The starting design was a 67-residue helical minibinder that sat with its second and third helices against a tetratricopeptide repeat-containing protein from Gammaproteobacteria. All structures and binding outcomes here were computed, not measured.

Target sequence: MRSLRILAALGLTALLSACAGTQTIPDSAQLPPDIQPQQRLDDVPFFAQDEYQCGPAALAMVLNQRHVDITPAALKERVYIPERKGSLQVEMVAAARDQGMLVYPLEPDLQAILSEVDAGNAVLVMQNLGLSWFPQWHYAVVVGYDLNAQELILHSGLQEAQREPFKLFLRTWERADNWARVVLPADQLPATAAPLPYLRAASDLEQTDKLDSAKDAYQTALIRWPDQPAARLGLGNVAWQQGDKRIAVAHFSELTRQFPTLDAGWNNLITGLNDMGCEQAAKVAQQCFEQRSQGGAENDRNAACPLPVCP

Starting binder sequence: MRDYSAEEVEAIIAERVEETGDRLIIILLREYRRHLALNGGRATRAQRRAFLELLELFYDGWRQMQR

In silico complex, binder last:
Amino acid sequence: MRSLRILAALGLTALLSACAGTQTIPDSAQLPPDIQPQQRLDDVPFFAQDEYQCGPAALAMVLNQRHVDITPAALKERVYIPERKGSLQVEMVAAARDQGMLVYPLEPDLQAILSEVDAGNAVLVMQNLGLSWFPQWHYAVVVGYDLNAQELILHSGLQEAQREPFKLFLRTWERADNWARVVLPADQLPATAAPLPYLRAASDLEQTDKLDSAKDAYQTALIRWPDQPAARLGLGNVAWQQGDKRIAVAHFSELTRQFPTLDAGWNNLITGLNDMGCEQAAKVAQQCFEQRSQGGAENDRNAACPLPVCP
Amino acid sequence: MRDYSAEEVEAIIAERVEETGDRLIIILLREYRRHLALNGGRATRAQRRAFLELLELFYDGWRQMQR
């Protein structure tokens, strides 16, 4: 019964054009044309970070922006590692998922941070306030900017809404590998969302058993990027895991209609029909799948091979 | 750039802490002292220069905020 898990649904390739070089301050032509000249988010509560607990406080701030009523103390037990006197990035992301949130990795450039804050999204960042060979890791939350002053506004350490020059931020952020995340409800899109990183974040929710949030994320992705088969494939997989077998098969059937060359759609349809006891429908689907690969003209083959409804 | 001893670098950073009260410079002083403690009171010439360059980054940031 575990055959409906789709192993390589997305072909997600980390074909990242990772920016290895030192960033410069973007000029106005590199920014969204409607970007506000300054922004301050009023819906991000401040929690003071003592010198060893900046992770729990930063995470609480971005979660409370989303109306998750959680304290740094509650998060400390999840993300604070006493032996390291800090919090790992992977534990921060996992703890946000535990609250049903989607965690979106930003592109490694200042324009992405500015665009998200302009859209109303606080940005969770890491900075290295030390040296590459002697680091001082620090979590903070970007809650604003001032383009004329060339400053970010951060909730950082003991300082609410601390202003920080772009140059200083970029140098410390680069030394932390430009790590930046937007944390938000799974039925919302980041302003800078791209299909593959978003669908990977949705898949992470599915794989960690946040099935309701994964469904919301896949549905959101399906509406925004209807030509990305991974969104509908994910909806089918989540429906199956939730016991909604007819809904799952309906998604896989639609996937074979829209993307007849995608083997995963056919394999999941056939497996699902067999598991439901719809053996004749599964047999017809198998024949359609085999004829699809022999015929070459996929849309004509699939149109001429109507799938029977499971009785 | 003048070459300073490990003790002189500490004094330079501490003077910037007194001048500015800047949080990042305070952290820098603490981390420099921690580095010395981990290394028998020593820092190489390259390490001392790196700490002073980090001080300049933070001090320039503080000065920009004063405009």

Much of the interface lay along a hydrophobic target loop running from L129 to F134. Binder R34, H35, L38, Q47 and F51 gathered around the loop's aromatic pair, W133 and F134, while binder A50, F51 and L54 covered target L131. Binder L24, L57 and F58 met L168 on a target helix, and binder Q64 and M65 rested on target P165. Binder R23 hydrogen-bonded to target S156 and Q162, and binder R30 formed a salt bridge with target E51. Each candidate carried substitutions in the best binder so far, called the baseline.

R23D+L57E: a worse binder, by prediction. Binder R23 had supplied hydrogen bonds, and L57 had lain against target L168 and R171. The candidate could not be placed reliably, so its contacts were unknown. Aspartate may have been too short to replace arginine, and glutamate may have suited target L168 poorly despite the positive charge nearby.

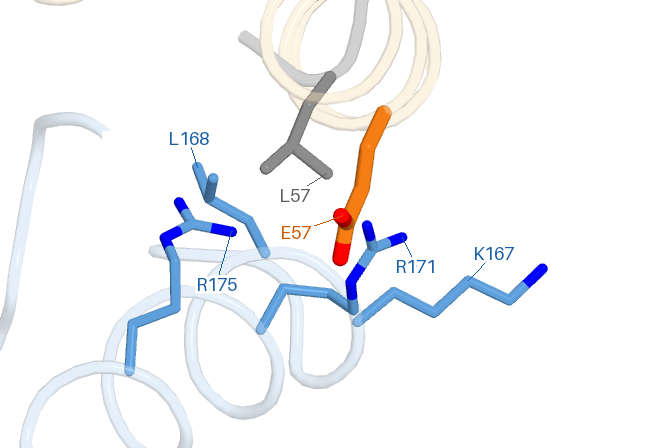
Binder L57E overlaid on the earlier pose, with the old side chain gray, the new one orange, and target K167, L168, R171 and R175 blue. Throughout, dashed lines are the polar contacts of just the one model drawn; a bond that most other predictions lack is treated as absent in the text.

The bottom line on E31L+H35Y was poorer predicted binding. Binder E31 had only grazed target F134 and Q136, whereas H35 had packed against W133 and F134 in that loop. No dependable pose emerged. The larger tyrosine might have crowded the aromatic pair, but its effect could not be separated from the leucine's.

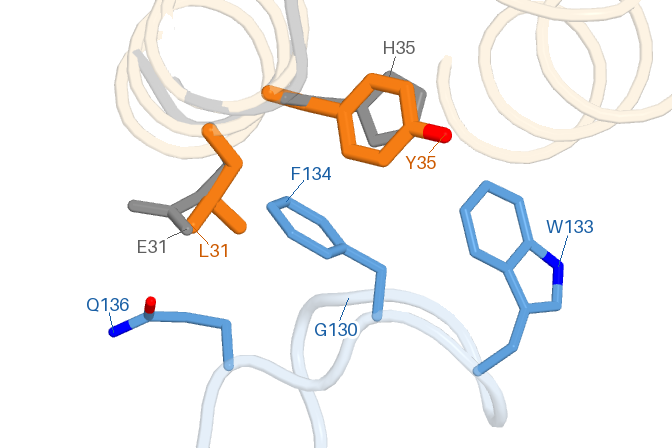
H35Y and E31L overlaid on the earlier pose, near target G130, W133, F134 and Q136.

The affinity annotation for R23P+E31I was a predicted decline from the baseline. Proline could not reproduce the hydrogen bonds from binder R23 to target S156 and Q162, and it may also have strained the second helix. With the placement uncertain, the part played by isoleucine stayed unclear.

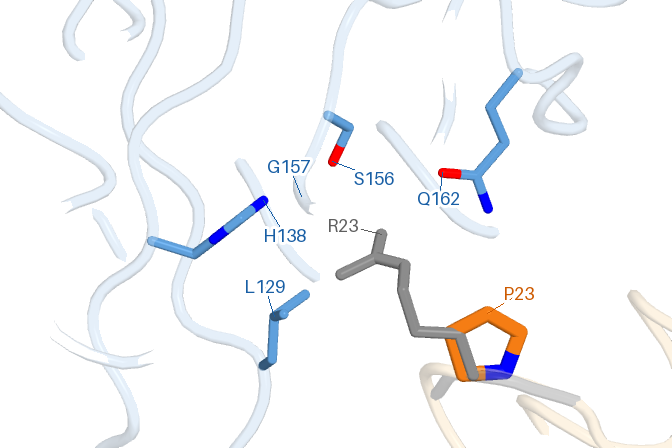
R23P overlaid on the earlier pose, among target L129, H138, S156 and Q162.

The H35Y+Q47W variant looked, in the model, like a worse binder than the baseline. Both original binder residues had touched target W133, and the candidate had no trustworthy pose. Two larger rings may have been too much bulk there, although H35Y was again not tested alone.

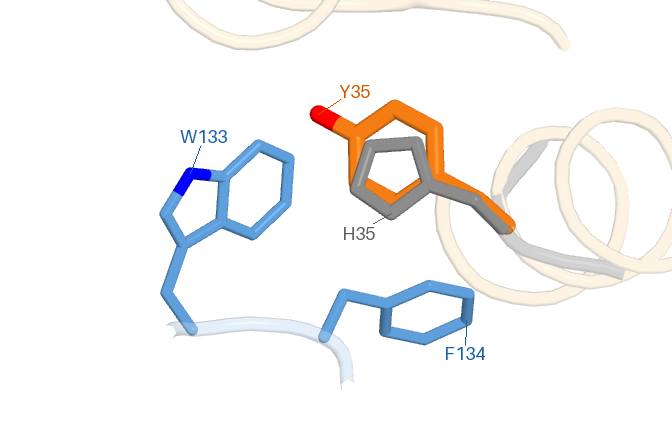
H35Y overlaid on the earlier pose, beside target W133 and F134.

For R30V+Q47D, the model expected binding to fall. Valine removed the charge that had paired with target E51, and aspartate put a short acid where glutamine had leaned on target W133. Either could have been costly, and the modelled complex was too uncertain to say which.

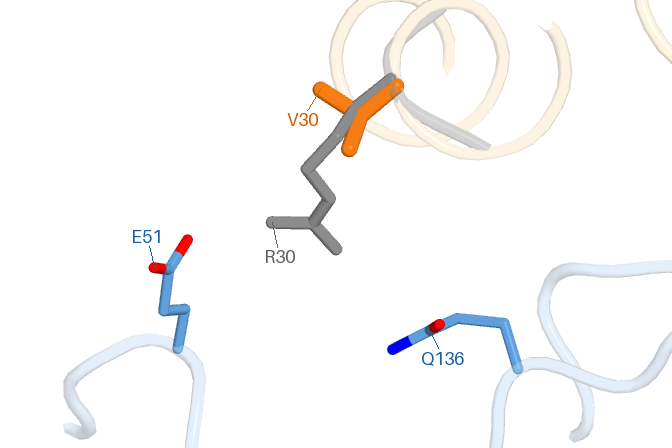
R30V overlaid on the earlier pose, with target E51 and Q136.

A50V+F51L: a predicted worse binder. Binder A50 had sat against target L131, and F51 had spanned target L131, W133 and F134. The new contacts could not be established. Leucine plausibly covered less of the loop than the ring had, while branched valine is less suited to a helix than alanine.

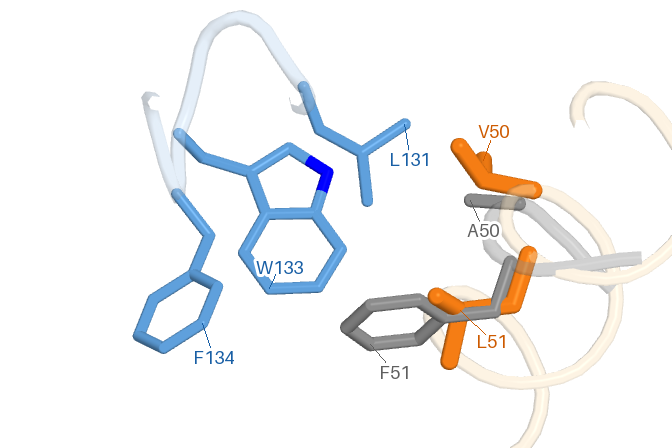
F51L and A50V overlaid on the earlier pose, against target L131, W133 and F134.

The bottom line on E31N+F58Y was greatly improved predicted binding. Binder F58 had packed against target L129 and L168. In a shifted pose, Y58 kept the L168 contact, reached target T172 and hydrogen-bonded to the backbone of target L129. Binder N31 only brushed the loop, as E31 had, though now also at target L129 and G130. The tyrosine hydroxyl offered a likely explanation, anchoring the loop without giving up the ring, but removing the charge at position 31 may also have helped. Both substitutions entered the baseline.

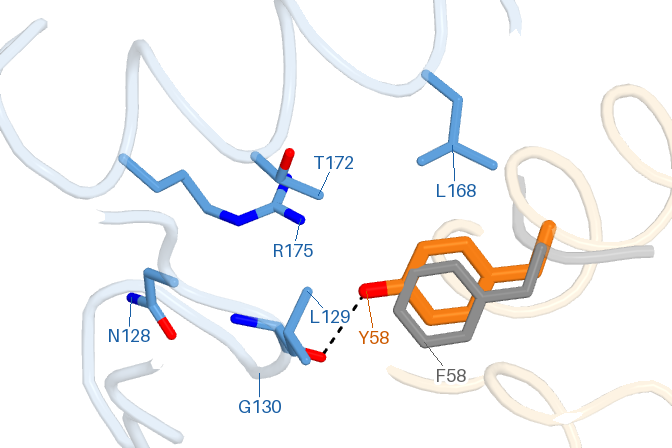
F58Y with target L129, G130, L168 and T172.

The affinity annotation for Q47E+A50G was a steep predicted decline from the new baseline. Binder E47 still met target W133, and F51 gained contact with target F134, but G50 scarcely reached target L131. Glycine removed the methyl group that had packed there and may have loosened the helix. A charge beside the target tryptophan could have added to the cost.

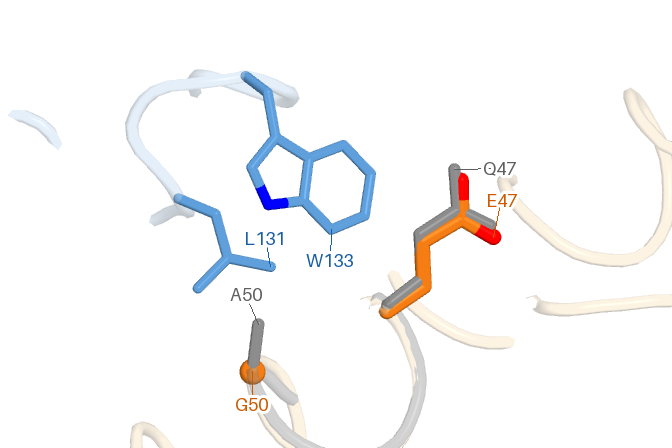
A50G and Q47E beside target L131 and W133.

The R34V+A50I variant looked like a far worse binder than the baseline in the calculation. Binder R34 had lain along target F134 and A50 against target L131, and no reliable arrangement was found for their replacements. Valine may have lacked arginine's reach, and isoleucine may have overfilled alanine's space.

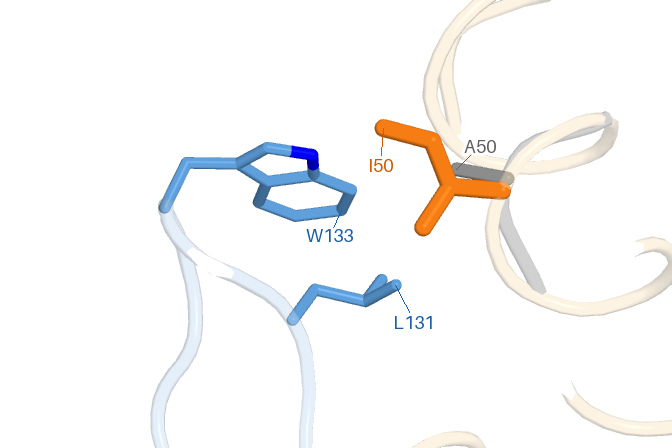
A50I overlaid on the earlier pose, near target L131 and W133.

For R23W+N31M, the model expected binding to rise. In the baseline, binder R23 hydrogen-bonded to target H138 and S156. W23 instead packed against target L129, H138 and Q159. Binder M31 settled onto target G130, F134 and Q136, which asparagine had only skimmed, and binder F51 picked up target F134. A broad ring and a flexible nonpolar chain apparently fitted this surface better than the polar pair, though neither could be credited alone. Both were carried forward.

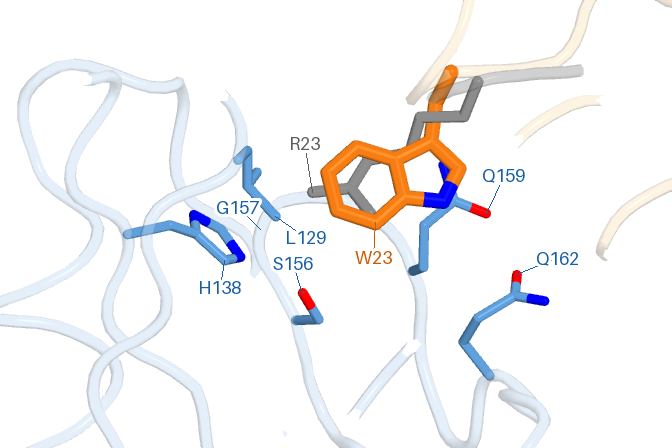
R23W among target L129, H138, S156, Q159 and Q162.

H35N+Q47M: a much worse binder, as computed. Binder H35 had touched both target W133 and F134, but N35 kept only F134. Binder M47 still met target W133, while binder F51 lost its contact with that ring. This suggested a weaker hold on the aromatic pair, which methionine did not make up for.

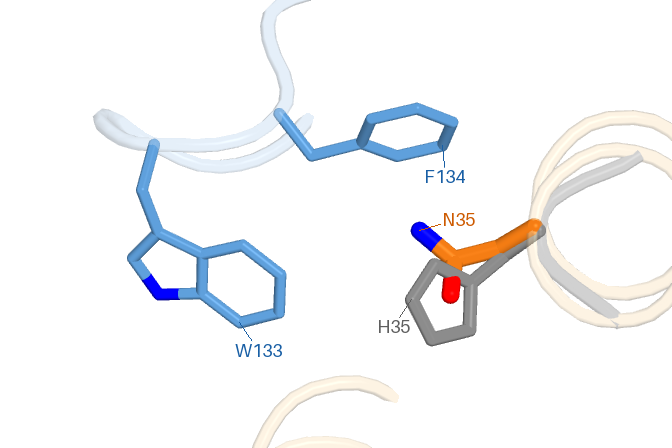
H35N beside target W133 and F134, with the old binder overlaid on the new pose.

The bottom line on L57M+Y58Q was far poorer predicted binding. Binder M57 retained leucine's contacts with target L168 and R171. Q58, however, lost the backbone hydrogen bond and the contact with target T172, and hardly reached target L129 and L168. Binder L24 also came away from target L168. The contacts pointed to the missing tyrosine, without ruling out a cost from methionine.

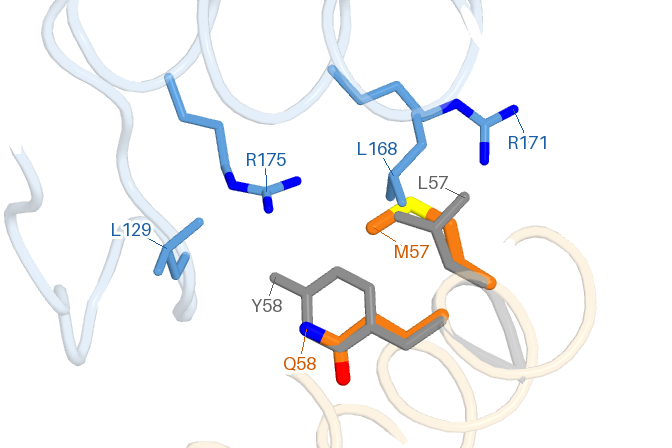
Y58Q and L57M near target L129, L168, R171 and R175, with the old binder overlaid on the new pose.

The affinity annotation for F51L+L57F was a large computed decline from the baseline. Binder L51 kept target L131 and W133 but lost F134, as did binder L38. Binder F57 added target K167 to the contacts leucine had made. Uncovering target F134 may have outweighed that addition, or the larger ring at position 57 may itself have disturbed the fit.

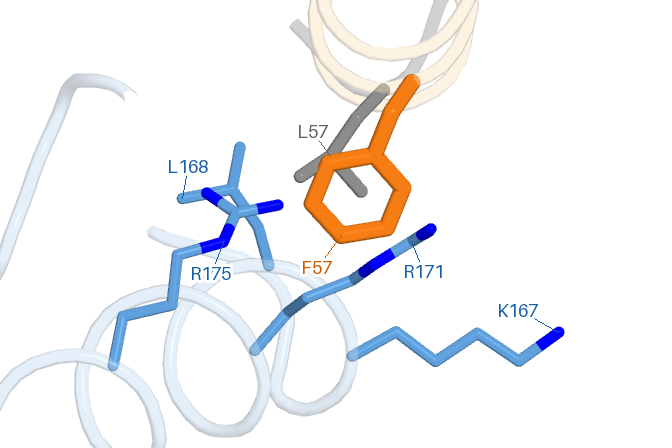
L57F against target K167, L168, R171 and R175.

The H35V+Y58V variant looked, by prediction, like a much worse binder than the baseline. Binder H35 had engaged the target's aromatic pair, and Y58 had bridged the target loop and helix. The candidate could not be positioned with confidence. Valine was probably too short for either role, and its side chain offered no hydrogen bond.

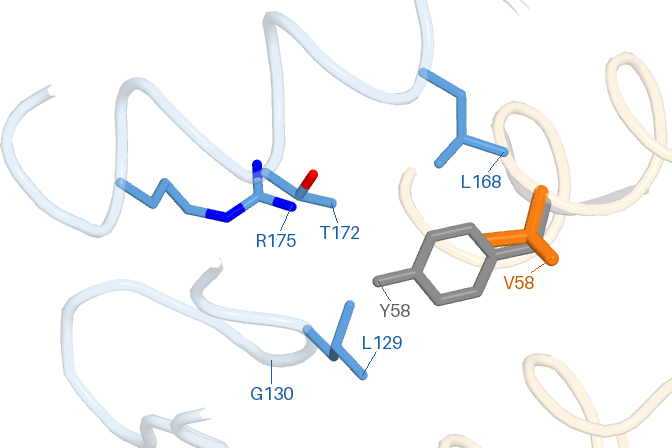
Y58V overlaid on the earlier pose, with target L129, G130, L168 and T172.

For I25T+Q64E, the model expected binding to hold about level. Neither residue at binder position 25 made a consistent target contact, and E64 rested on target P165 as glutamine had. Binder Y58 lost its contact with target T172, hinting that this contact was dispensable. The baseline was kept without these substitutions.

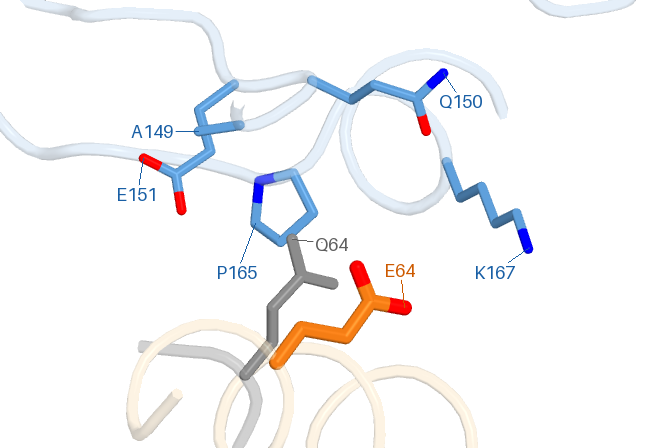
Q64E near target A149, Q150, E151, P165 and K167.

The best design overall was R23W+E31M+F58Y, with position 31 having passed through asparagine. It had a confidently modelled interface and was predicted to bind far better than the start.

Final binder sequence: MRDYSAEEVEAIIAERVEETGDWLIIILLRMYRRHLALNGGRATRAQRRAFLELLELYYDGWRQMQR

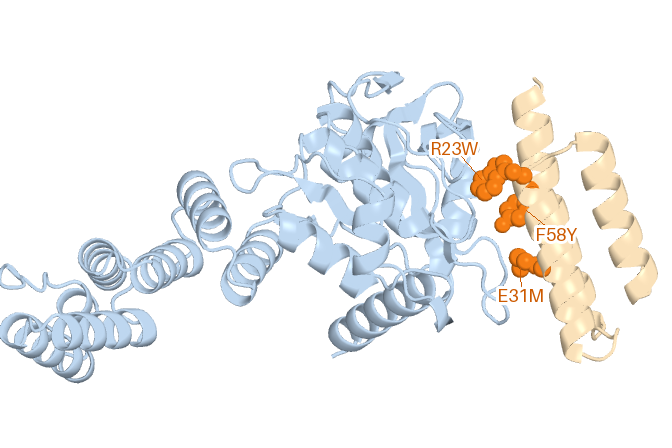
The whole final complex, with the target pale blue, the binder pale orange and the side chains that differ from the start as orange spheres.

The predictions favored a binder that covered the target's L129 to F134 loop and linked it to the helix at target L168. At binder position 58, that meant tyrosine, with a ring for packing and a hydroxyl for the loop backbone. They also favored a broad aromatic at 23 together with a flexible nonpolar chain at 31. Around target W133 and F134, the preferred binder kept the rings of H35 and F51, supported by R34, L38 and neutral Q47. Small A50 and aliphatic L54 covered target L131, leucines at 24 and 57 met target L168, and Q64 and M65 lay on target P165, where glutamate at 64 appeared tolerable.

Because substitutions came in pairs, the cautions for single positions remained inferences. The predictions disfavored candidates that removed the ring at binder position 51 or 58, exchanged H35 for a larger or smaller residue, shrank or enlarged A50, or placed an acid at 47 or 57.